# Reshaping a nanobody against a HigA antidote protein

The surface this nanobody covers is largely helical, with a cluster of basic side chains in one region and a stretch of aspartates and leucines in another. It belongs to an addiction module antidote protein of the HigA family, from Coriobacteriia. All structures and effects on binding here are computed, and none has been tested by experiment.

Target sequence: MLIVSRKPTHPGEVLREEFMPDFGLSVAQLAKRLSVSRQSVNELVRERRAVSPDMALRLARLFGTSPQYWLNLQRNVDLWDSLDLGRASIEGIEPLPLCEMG

Starting nanobody: QLQLVESGGGLVQAGGSLRLSCTASGSTHVMGWFRQGPGKEREFVASISNGYGLTYYVDSVKGRFTISRDNAKNTLYLQMNSLKSEDTAVYYCAALGRDEGEDSYHWGKGTRVTVSS

Computed backbone of the complex, before any changes:
């Protein structure tokens, strides 16, 4: 099974490395604008916490993205982490013979 | 440093149930259960992701075991129903920790489950 050849980018990394610098926001300022705790923002930008649907909606509203932008990043991380932990179980599944996705 | 402590193991008759718990000392990403039966290699049992709560199970436990987590308590659970003698093993909690993209893998010391026929 071919999911992703490299570790996907965590939504916290995108927030920390792209959005916050582009808008000149500190952790404290971001937390205030999102109406969440500083701890929530800090843990997210350190990639220690997942983006929840609630956080995705808040980030989307603040930054003008879709909520799906953040959730898709998180989904990729979740898939990677699950495969990493359970690889032997997943790789034991025999693929069906190739036919065009049908 | 992330610590994982399992509990809930014991002796149970075939057909019975047990609930395993694993408490983490801090935030975790994917968490899961592995087991090692007598004379066997350690094998994956089940996992649950942090974000979406995606669950995966090895085929031999599907429909009988349920993995869940309580993020507020940093606790992972494995509800084991309809236990069989083949489920006898030491069960290990495993977790992925992550800090600014740096991954670390953590294992508990295990809890023994013995299923008598």
């Amino acid at each position: 099974m071919l999911i992703v050849s490299r570790k996907p980018t965590h939504p916290g990394e995108v927030l920390r490395e792209e959005f916050m610098p582009d808008f000149g926001l500190s952790v404290a300022q971001l937390a205030k604008r999102l109406s969440v705790s500083r701890q929530s923002v800090n843990e997210l930008v350190r990639e220690r916490r997942a983006v929840s649907p609630d956080m995705a909606l808040r980030l989307a509203r603040l930054f003008g993205t879709s909520p799906q932008y953040w959730l898709n990043l998180q989904r990729n991380v979740d898939l990677w982490d699950s495969l990493d932990l359970g690889r032997a179980s997943i790789e034991g599944i025999e693929p069906l013979p190739l036919c065009e996705m049908g | 440093q992330l610590q994982l402590v399992e509990s809930g193991g014991g002796l149970v008759q075939a057909g019975g149930s047990l609930r395993l718990s694993c408490t983490a000392s801090g935030s975790t990403h994917v968490m899961g259960w592995f087991r090692q039966g007598p004379g066997k290699e350690r094998e994956f049992v089940a996992s649950i992701s942090n974000g979406y709560g995606l669950t995966y199970y090895v085929d031999s436990v599907k429909g009988r075991f349920t993995i869940s987590r309580d993020n507020a308590k940093n606790t992972l659970y494995l509800q084991m129903n309809s236990l069989k003698s083949e489920d006898t093993a030491v069960y290990y909690c495993a977790a992925l920790g992550r800090d600014e993209g740096e991954d670390s893998y953590h294992w508990g010391k295990g809890t023994r489950v013995t299923v008598s026929s």

Numbering runs sequentially along each chain and follows no antibody scheme. Every substitution is in the binder, and each variant is compared with the best design so far.

## Asp103 to Lys and Tyr105 to Asp

Is it worth changing Asp103 to Lys and Tyr105 to Asp? Probably not; binding is predicted to fall. In the starting design, Asp103 forms a salt bridge with target Lys7, while Tyr105 rests against target Asp84 and hydrogen bonds to it. The variant cannot be placed reliably, but each substitution would bring like charges together, so repulsion is a plausible cause.

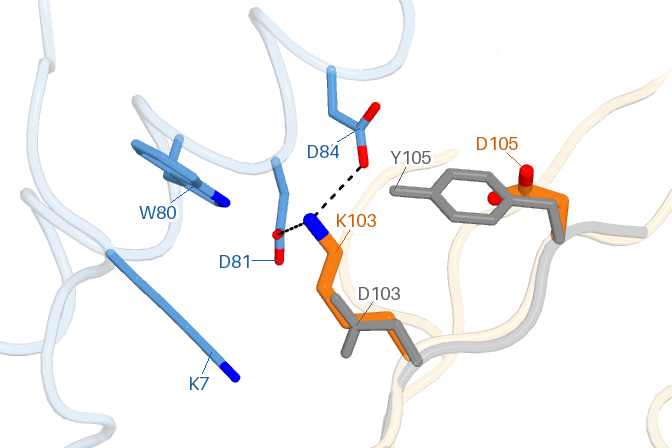
Asp103 to Lys and Tyr105 to Asp, with old side chains in gray, new ones in orange, and target Lys7, Trp80, Asp81 and Asp84 in blue. In every panel, a dashed line is a polar contact in that particular model; the text counts only contacts that most of the models share.

## Val30 to Ala and Arg98 to Lys

Would Val30 to Ala and Arg98 to Lys help or hurt the interaction? Hurt, and badly, according to the prediction. Val30 sits against target Asp81 and Leu85, and Arg98 lies along target Glu47 while pairing with Asp81. The variant has no dependable bound model. Alanine may leave a gap, and lysine keeps the charge but lacks arginine's broad hydrogen-bonding tip.

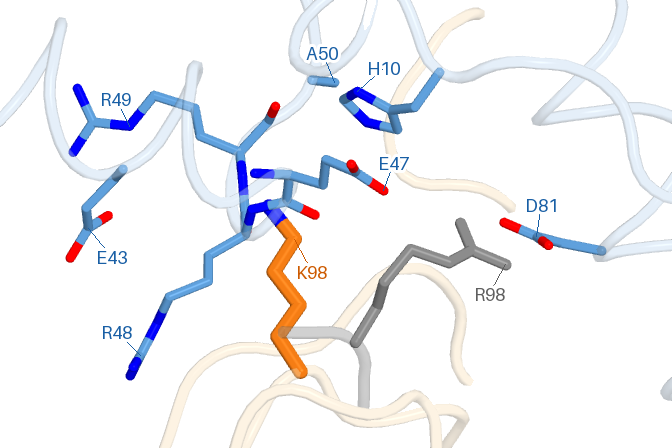
Arg98 to Lys, overlaid on the earlier design's pose, near target His10, Glu47 and Asp81.

## Gly101 to Arg and Tyr105 to Asn

Do Gly101 to Arg and Tyr105 to Asn improve complementarity? No, predicted binding worsens sharply. The backbone of Gly101 hydrogen bonds to target Lys7 and Glu47, and Tyr105 covers target Asp84. The new contacts are uncertain, but arginine could crowd that close approach, and asparagine offers much less surface than a ring.

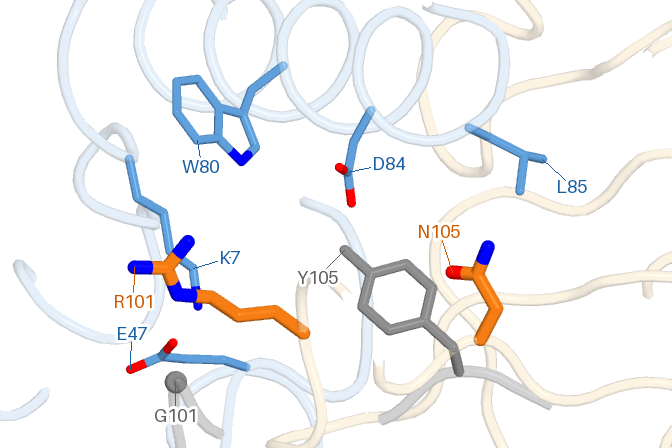
Gly101 to Arg and Tyr105 to Asn, overlaid on the earlier design's pose, with target Lys7, Glu47 and Asp84.

## Gly51 to Asn and Ala94 to Val

Are Gly51 to Asn and Ala94 to Val worth making? Probably not, as weaker binding is expected. Gly51 makes a backbone hydrogen bond to target Asp78, whereas Ala94 only grazes target Leu85. A side chain at position 51 might strain the binder's loop, though no trustworthy structure of the variant is available to show it.

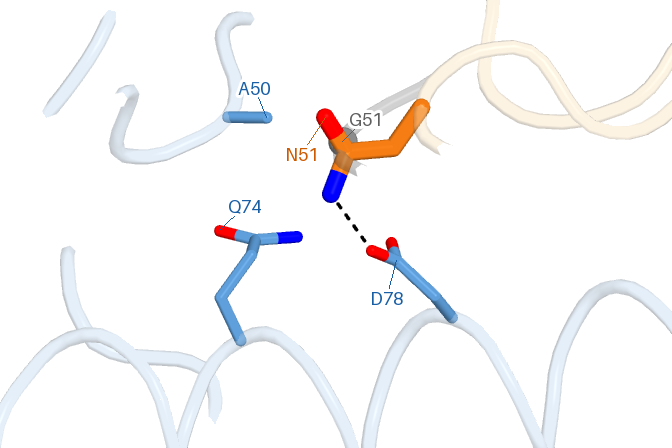
Gly51 to Asn beside target Ala50, Gln74 and Asp78.

## His29 to Asn and Glu100 to Tyr

Would His29 to Asn and Glu100 to Tyr help or hurt? Help, with a large predicted gain. Asn29 keeps histidine's hydrogen bond to the backbone of target Glu47. Tyr100 keeps glutamate's backbone hydrogen bond and packing with target Arg46, and also lies against target Arg16. Aromatic rings pack well on arginines, which may explain part of the gain.

Elsewhere, binder Ser27 meets target Arg48 as binder Asp99 stops packing there, and binder Tyr52 settles against target Asp78. Both substitutions carry forward in the new best design so far.

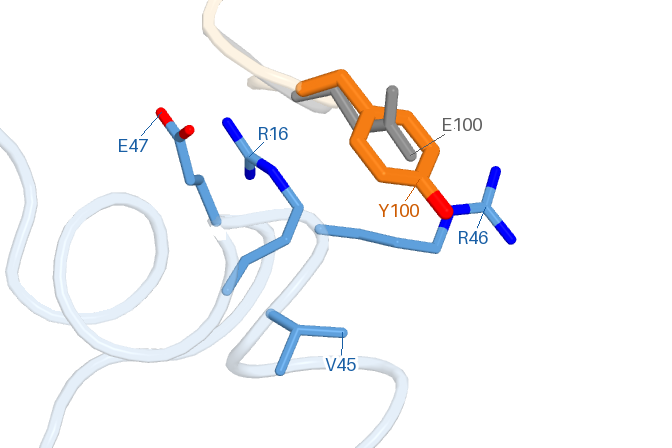
Glu100 to Tyr with target Arg16, Val45, Arg46 and Glu47.

## Val30 to Asn and Tyr100 to Gln

Do Val30 to Asn and Tyr100 to Gln make a better fit? No, computed binding is much weaker. Val30 touches target Asp81 and Leu85, and Tyr100 spans target Arg16 and Arg46. How the variant would sit is unclear, but a polar amide probably suits the leucine poorly, and glutamine has no ring to offer the arginines.

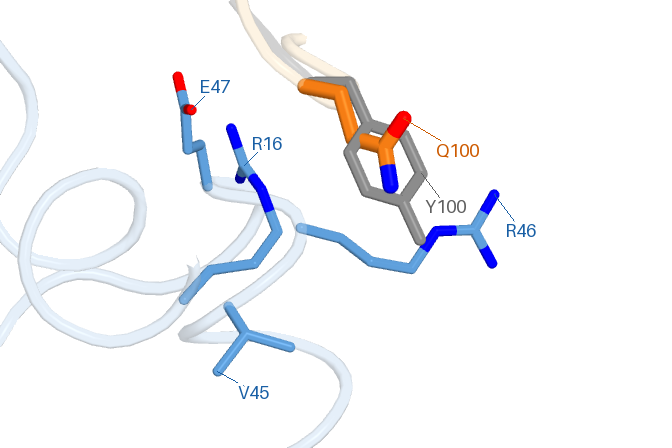
Tyr100 to Gln near target Arg16 and Arg46.

## Asp99 to Glu and Tyr100 to Asp

Is there anything to gain from Asp99 to Glu and Tyr100 to Asp? Probably not; a steep drop in binding is predicted. Asp99 pairs with target Arg46, and the longer Glu99 forms salt bridges with both Arg46 and Arg48. Asp100 keeps the backbone hydrogen bond but loses tyrosine's packing on target Arg16 and Arg46. Even on this basic patch, extra negative charge seems a poor trade for aromatic contact.

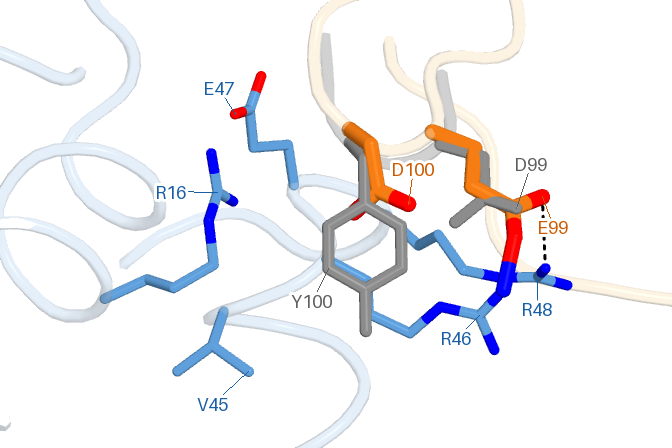
Tyr100 to Asp and Asp99 to Glu among target Arg16, Arg46 and Arg48.

## Asn50 to Arg and Leu96 to Lys

Would Asn50 to Arg and Leu96 to Lys strengthen or weaken the interaction? Weaken it greatly, the prediction says. Asn50 only brushes target Arg48, Arg49, Ala50 and Asp78, while Leu96 leans on target Asp81. No convincing complex emerges for the variant. One possibility is that the new arginine is too large and too positive beside the target's own.

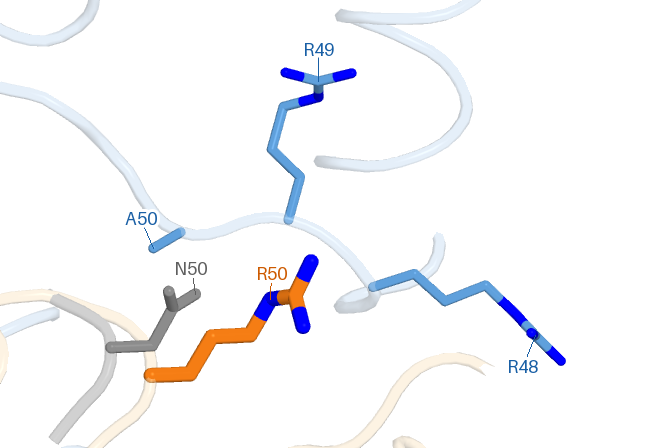
Asn50 to Arg next to target Arg48, Arg49 and Ala50.

## Tyr52 to Gln and Tyr100 to Thr

Do Tyr52 to Gln and Tyr100 to Thr improve complementarity? No, binding is expected to worsen. Tyr52 nestles among target Leu71, Gln74, Arg75 and Asp78 and hydrogen bonds to the Leu71 backbone. Gln52 retains only the Arg75 contact and its own backbone bond to Asp78. Thr100 likewise keeps its backbone bond but gives up packing on target Arg16 and Arg46. The lost ring surface is the likely cost.

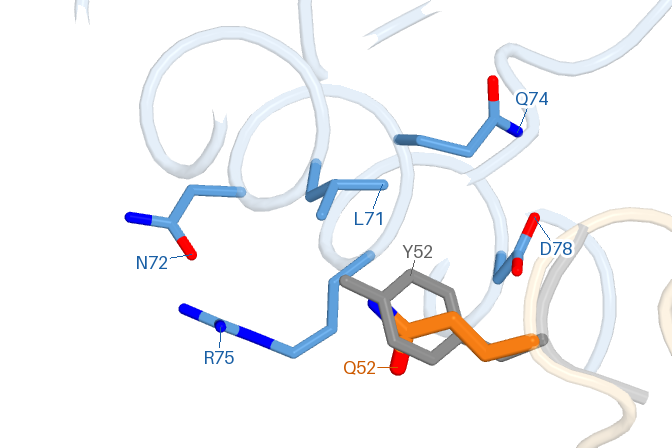
Tyr52 to Gln with target Leu71, Gln74, Arg75 and Asp78.

## Tyr52 to Glu and Gly97 to Tyr

Is it worth changing Tyr52 to Glu and Gly97 to Tyr? Probably, yes. A gain in binding is predicted. Glu52 trades the ring's packing and its bond to target Leu71 for a salt bridge with target Arg75. Tyr97 rests on target Arg48, where glycine had no lasting contact.

Binder Tyr105 also reaches target Leu85, although binder Ser49 loses its hydrogen bond to target Asp78. Either substitution could be behind the gain, and both become part of the best design so far.

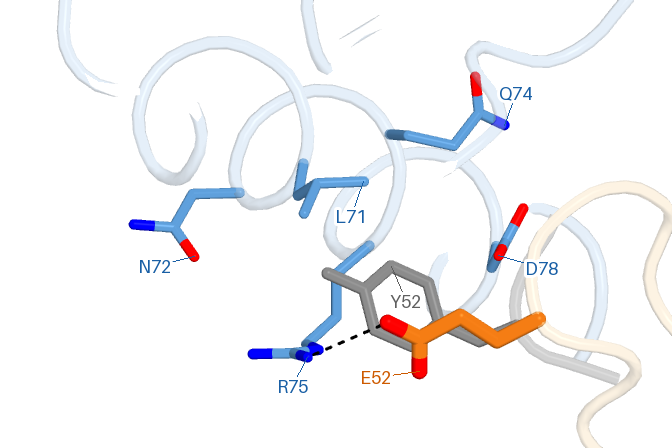
Tyr52 to Glu with target Leu71, Gln74, Arg75 and Asp78.

## Asn50 to Asp and Glu52 to Tyr

Would Asn50 to Asp and Glu52 to Tyr help or hurt? Help, by the computed estimate. Tyr52 gives up the salt bridge but recovers its packing on target Leu71, Gln74, Arg75 and Asp78, along with the bond to the Leu71 backbone. Binder Ser49 again hydrogen bonds to target Asp78.

Asp50 replaces a glancing contact with a negative charge near target Asp78 and Asp81, which offers no obvious benefit. The restored ring is the easier explanation, and it hints that Tyr97 drove the previous gain, though neither is tested alone. This variant becomes the best design so far.

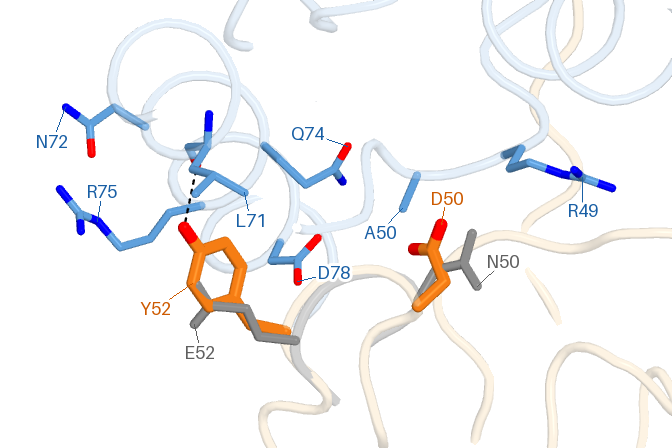
Glu52 to Tyr and Asn50 to Asp with target Arg49, Ala50, Leu71, Arg75 and Asp78.

## Arg98 to Lys and Gly101 to Asn

Do Arg98 to Lys and Gly101 to Asn match the target better? No, modelled binding falls a long way. Lys98 preserves arginine's contact with target Glu47 and its salt bridge with target Asp81. Asn101, however, loses glycine's backbone hydrogen bonds to target Lys7 and Glu47 and merely skims the surface. That is the most visible damage, although lysine may contribute too.

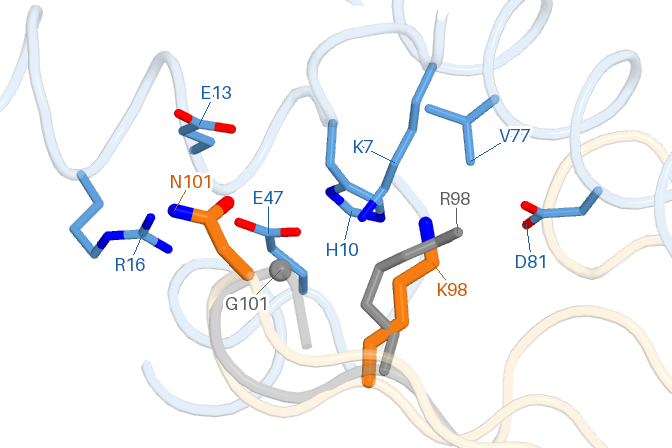
Arg98 to Lys and Gly101 to Asn near target Lys7, Glu13, Glu47 and Asp81.

## Val30 to Arg and Asp50 to Trp

Do Val30 to Arg and Asp50 to Trp pay off? Probably not; a large loss of binding is predicted. Val30 fits against target Asp81 and Leu85, and Asp50 lies near target Asp78 and Asp81. The charge changes look attractive beside those acids, yet the variant finds no reliable binding position. The new side chains may simply be too bulky.

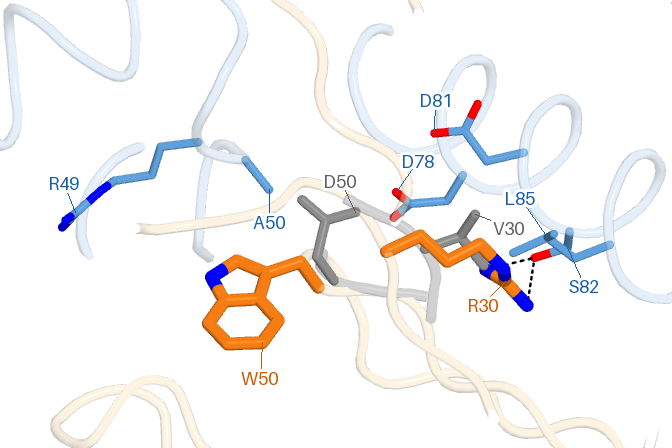
Val30 to Arg and Asp50 to Trp with target Arg49, Asp78, Asp81 and Leu85.

## Leu96 to Lys and Arg98 to Lys

Would Leu96 to Lys and Arg98 to Lys help or hurt? They are predicted to hurt considerably. Lys96 touches target Asp81 as leucine does and adds a salt bridge, but Lys98 lacks arginine's bridge to that same residue. Binder Tyr52 also stops packing against target Leu71. The charge pair has only moved, perhaps at the price of burying a lysine in a spot better suited to leucine.

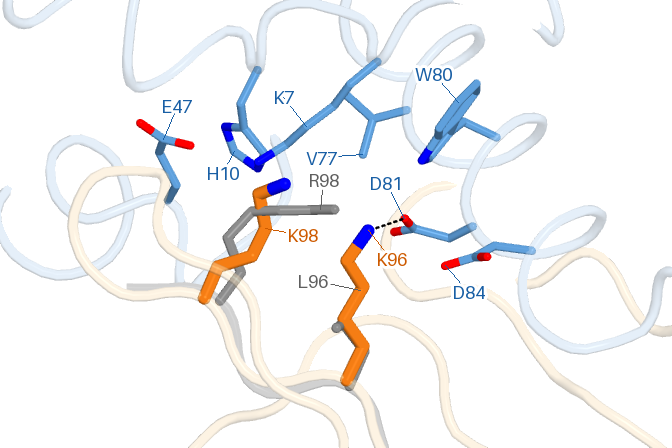
Arg98 to Lys and Leu96 to Lys around target Lys7, Glu47 and Asp81.

## Tyr52 to Ile and Arg98 to His

Do Tyr52 to Ile and Arg98 to His improve the interface? No, binding is expected to be far weaker. Ile52 still meets target Arg75 and Asp78 but loses tyrosine's contacts with Leu71 and Gln74. His98 stays against target Glu47, while the salt bridge to target Asp81 becomes a hydrogen bond. Each replacement appears to do only part of the original job.

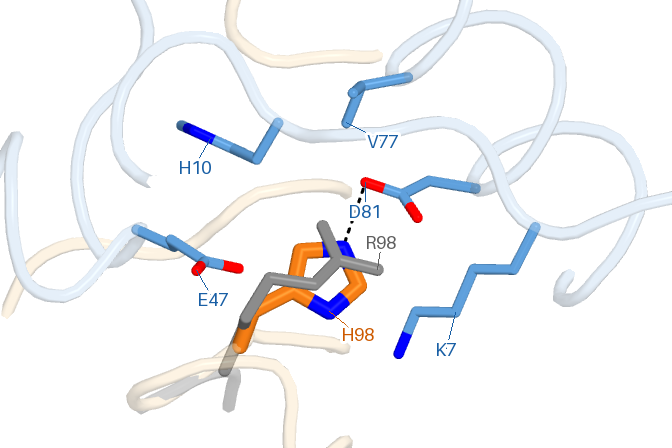
Arg98 to His with target Lys7, Glu47 and Asp81.

## Asp99 to Ile and Gly101 to His

Are Asp99 to Ile and Gly101 to His worthwhile? Probably not; predicted binding declines. Ile99 forfeits the salt bridge with target Arg46 and hardly reaches it. His101 keeps the backbone bond to target Lys7, loses the one to Glu47, and gains packing and a hydrogen bond with target Glu13. Those additions apparently do not cover the losses.

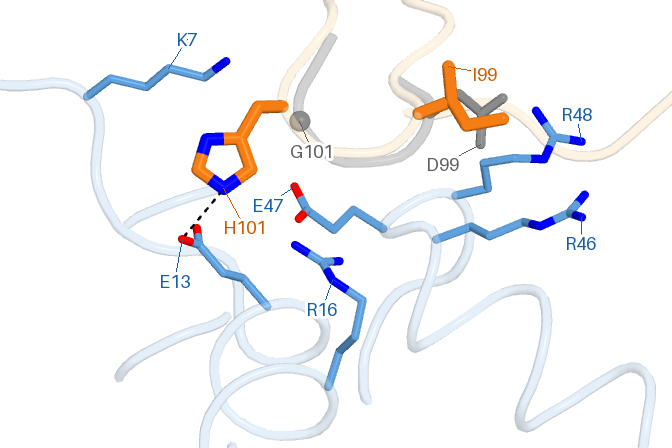
Gly101 to His and Asp99 to Ile near target Lys7, Glu13, Arg46 and Glu47.

## Ser47 to Asp and Ser49 to Asp

Would Ser47 to Asp and Ser49 to Asp aid or hinder binding? Hinder it severely, in the prediction. Ser47 sits against target Leu85, and Ser49 touches and hydrogen bonds to target Asp78. The variant's placement is unresolved, but a charge against a leucine and an acid against another acid would both be expected to cost.

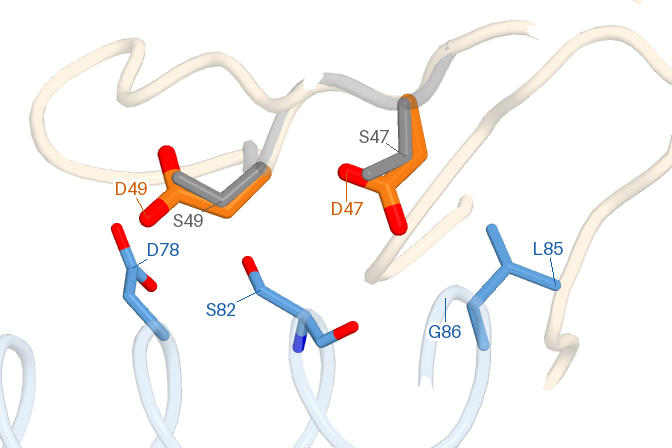
Ser47 to Asp and Ser49 to Asp, overlaid on the earlier design's pose, with target Asp78, Ser82 and Leu85.

## Thr28 to Ser and Ser49 to Tyr

Do Thr28 to Ser and Ser49 to Tyr improve complementarity? No, computed binding worsens greatly. Thr28 has only a faint contact with target Arg48, whereas Ser49 is tucked against target Asp78. Without a credible model of this complex the cause is a guess, but tyrosine may not fit where serine does.

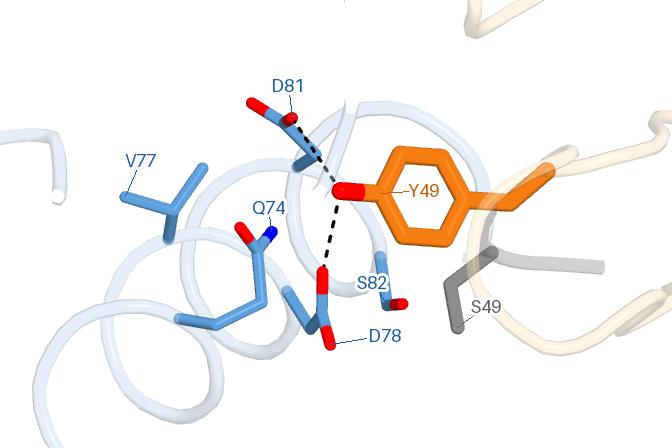
Ser49 to Tyr beside target Gln74, Asp78 and Asp81.

## The best design overall

The best design is the variant that introduces Asp50 and restores Tyr52. It differs from the start by His29 to Asn, Asn50 to Asp, Gly97 to Tyr and Glu100 to Tyr. It is predicted to bind far better than the start, and its interface is modelled with confidence.

Its sequence: QLQLVESGGGLVQAGGSLRLSCTASGSTNVMGWFRQGPGKEREFVASISDGYGLTYYVDSVKGRFTISRDNAKNTLYLQMNSLKSEDTAVYYCAALYRDYGEDSYHWGKGTRVTVSS

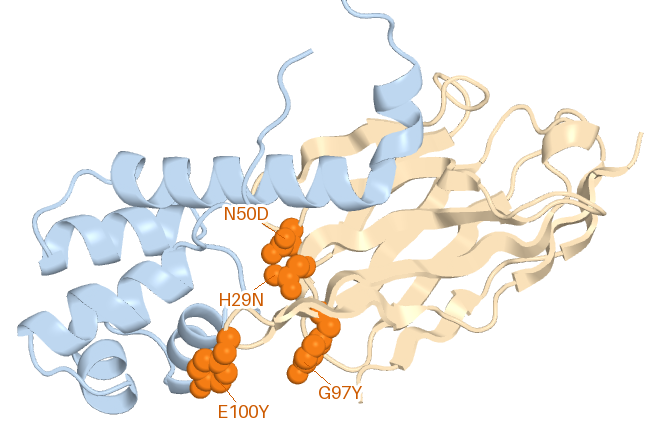
The whole complex, with the target in pale blue, the binder in pale orange and the side chains that differ from the start as orange spheres.

## What this target wants from a binder

The predictions favor tyrosines laid against the target's arginines: binder Tyr100 on Arg16 and Arg46, Tyr97 on Arg48, and Tyr52 on Arg75 and the surrounding helix. Around target Leu85 they favor uncharged packing, supplied by binder Val30, Phe34, Phe44, Ser47 and Tyr105. Binder Leu54, Tyr56 and Leu96 extend the contact along the same helical stretch.

The favored charges have specific partners, with binder Arg98 pairing with target Asp81, binder Asp99 with target Arg46, and binder Asp103 with target Lys7. Small residues seem to suit the close approaches, where binder Ser49 and Gly51 hydrogen bond to target Asp78, and binder Gly101 to target Lys7 and Glu47.

Because the substitutions come in pairs, these preferences are inferences. With that limit, the predictions argue against replacing the binder's Val30, Arg98, Tyr100 or Gly101, adding bulk at its positions 49 to 51, or putting charge at 47, 49 or 96. They also discourage giving up a well-packed ring just to add a salt bridge.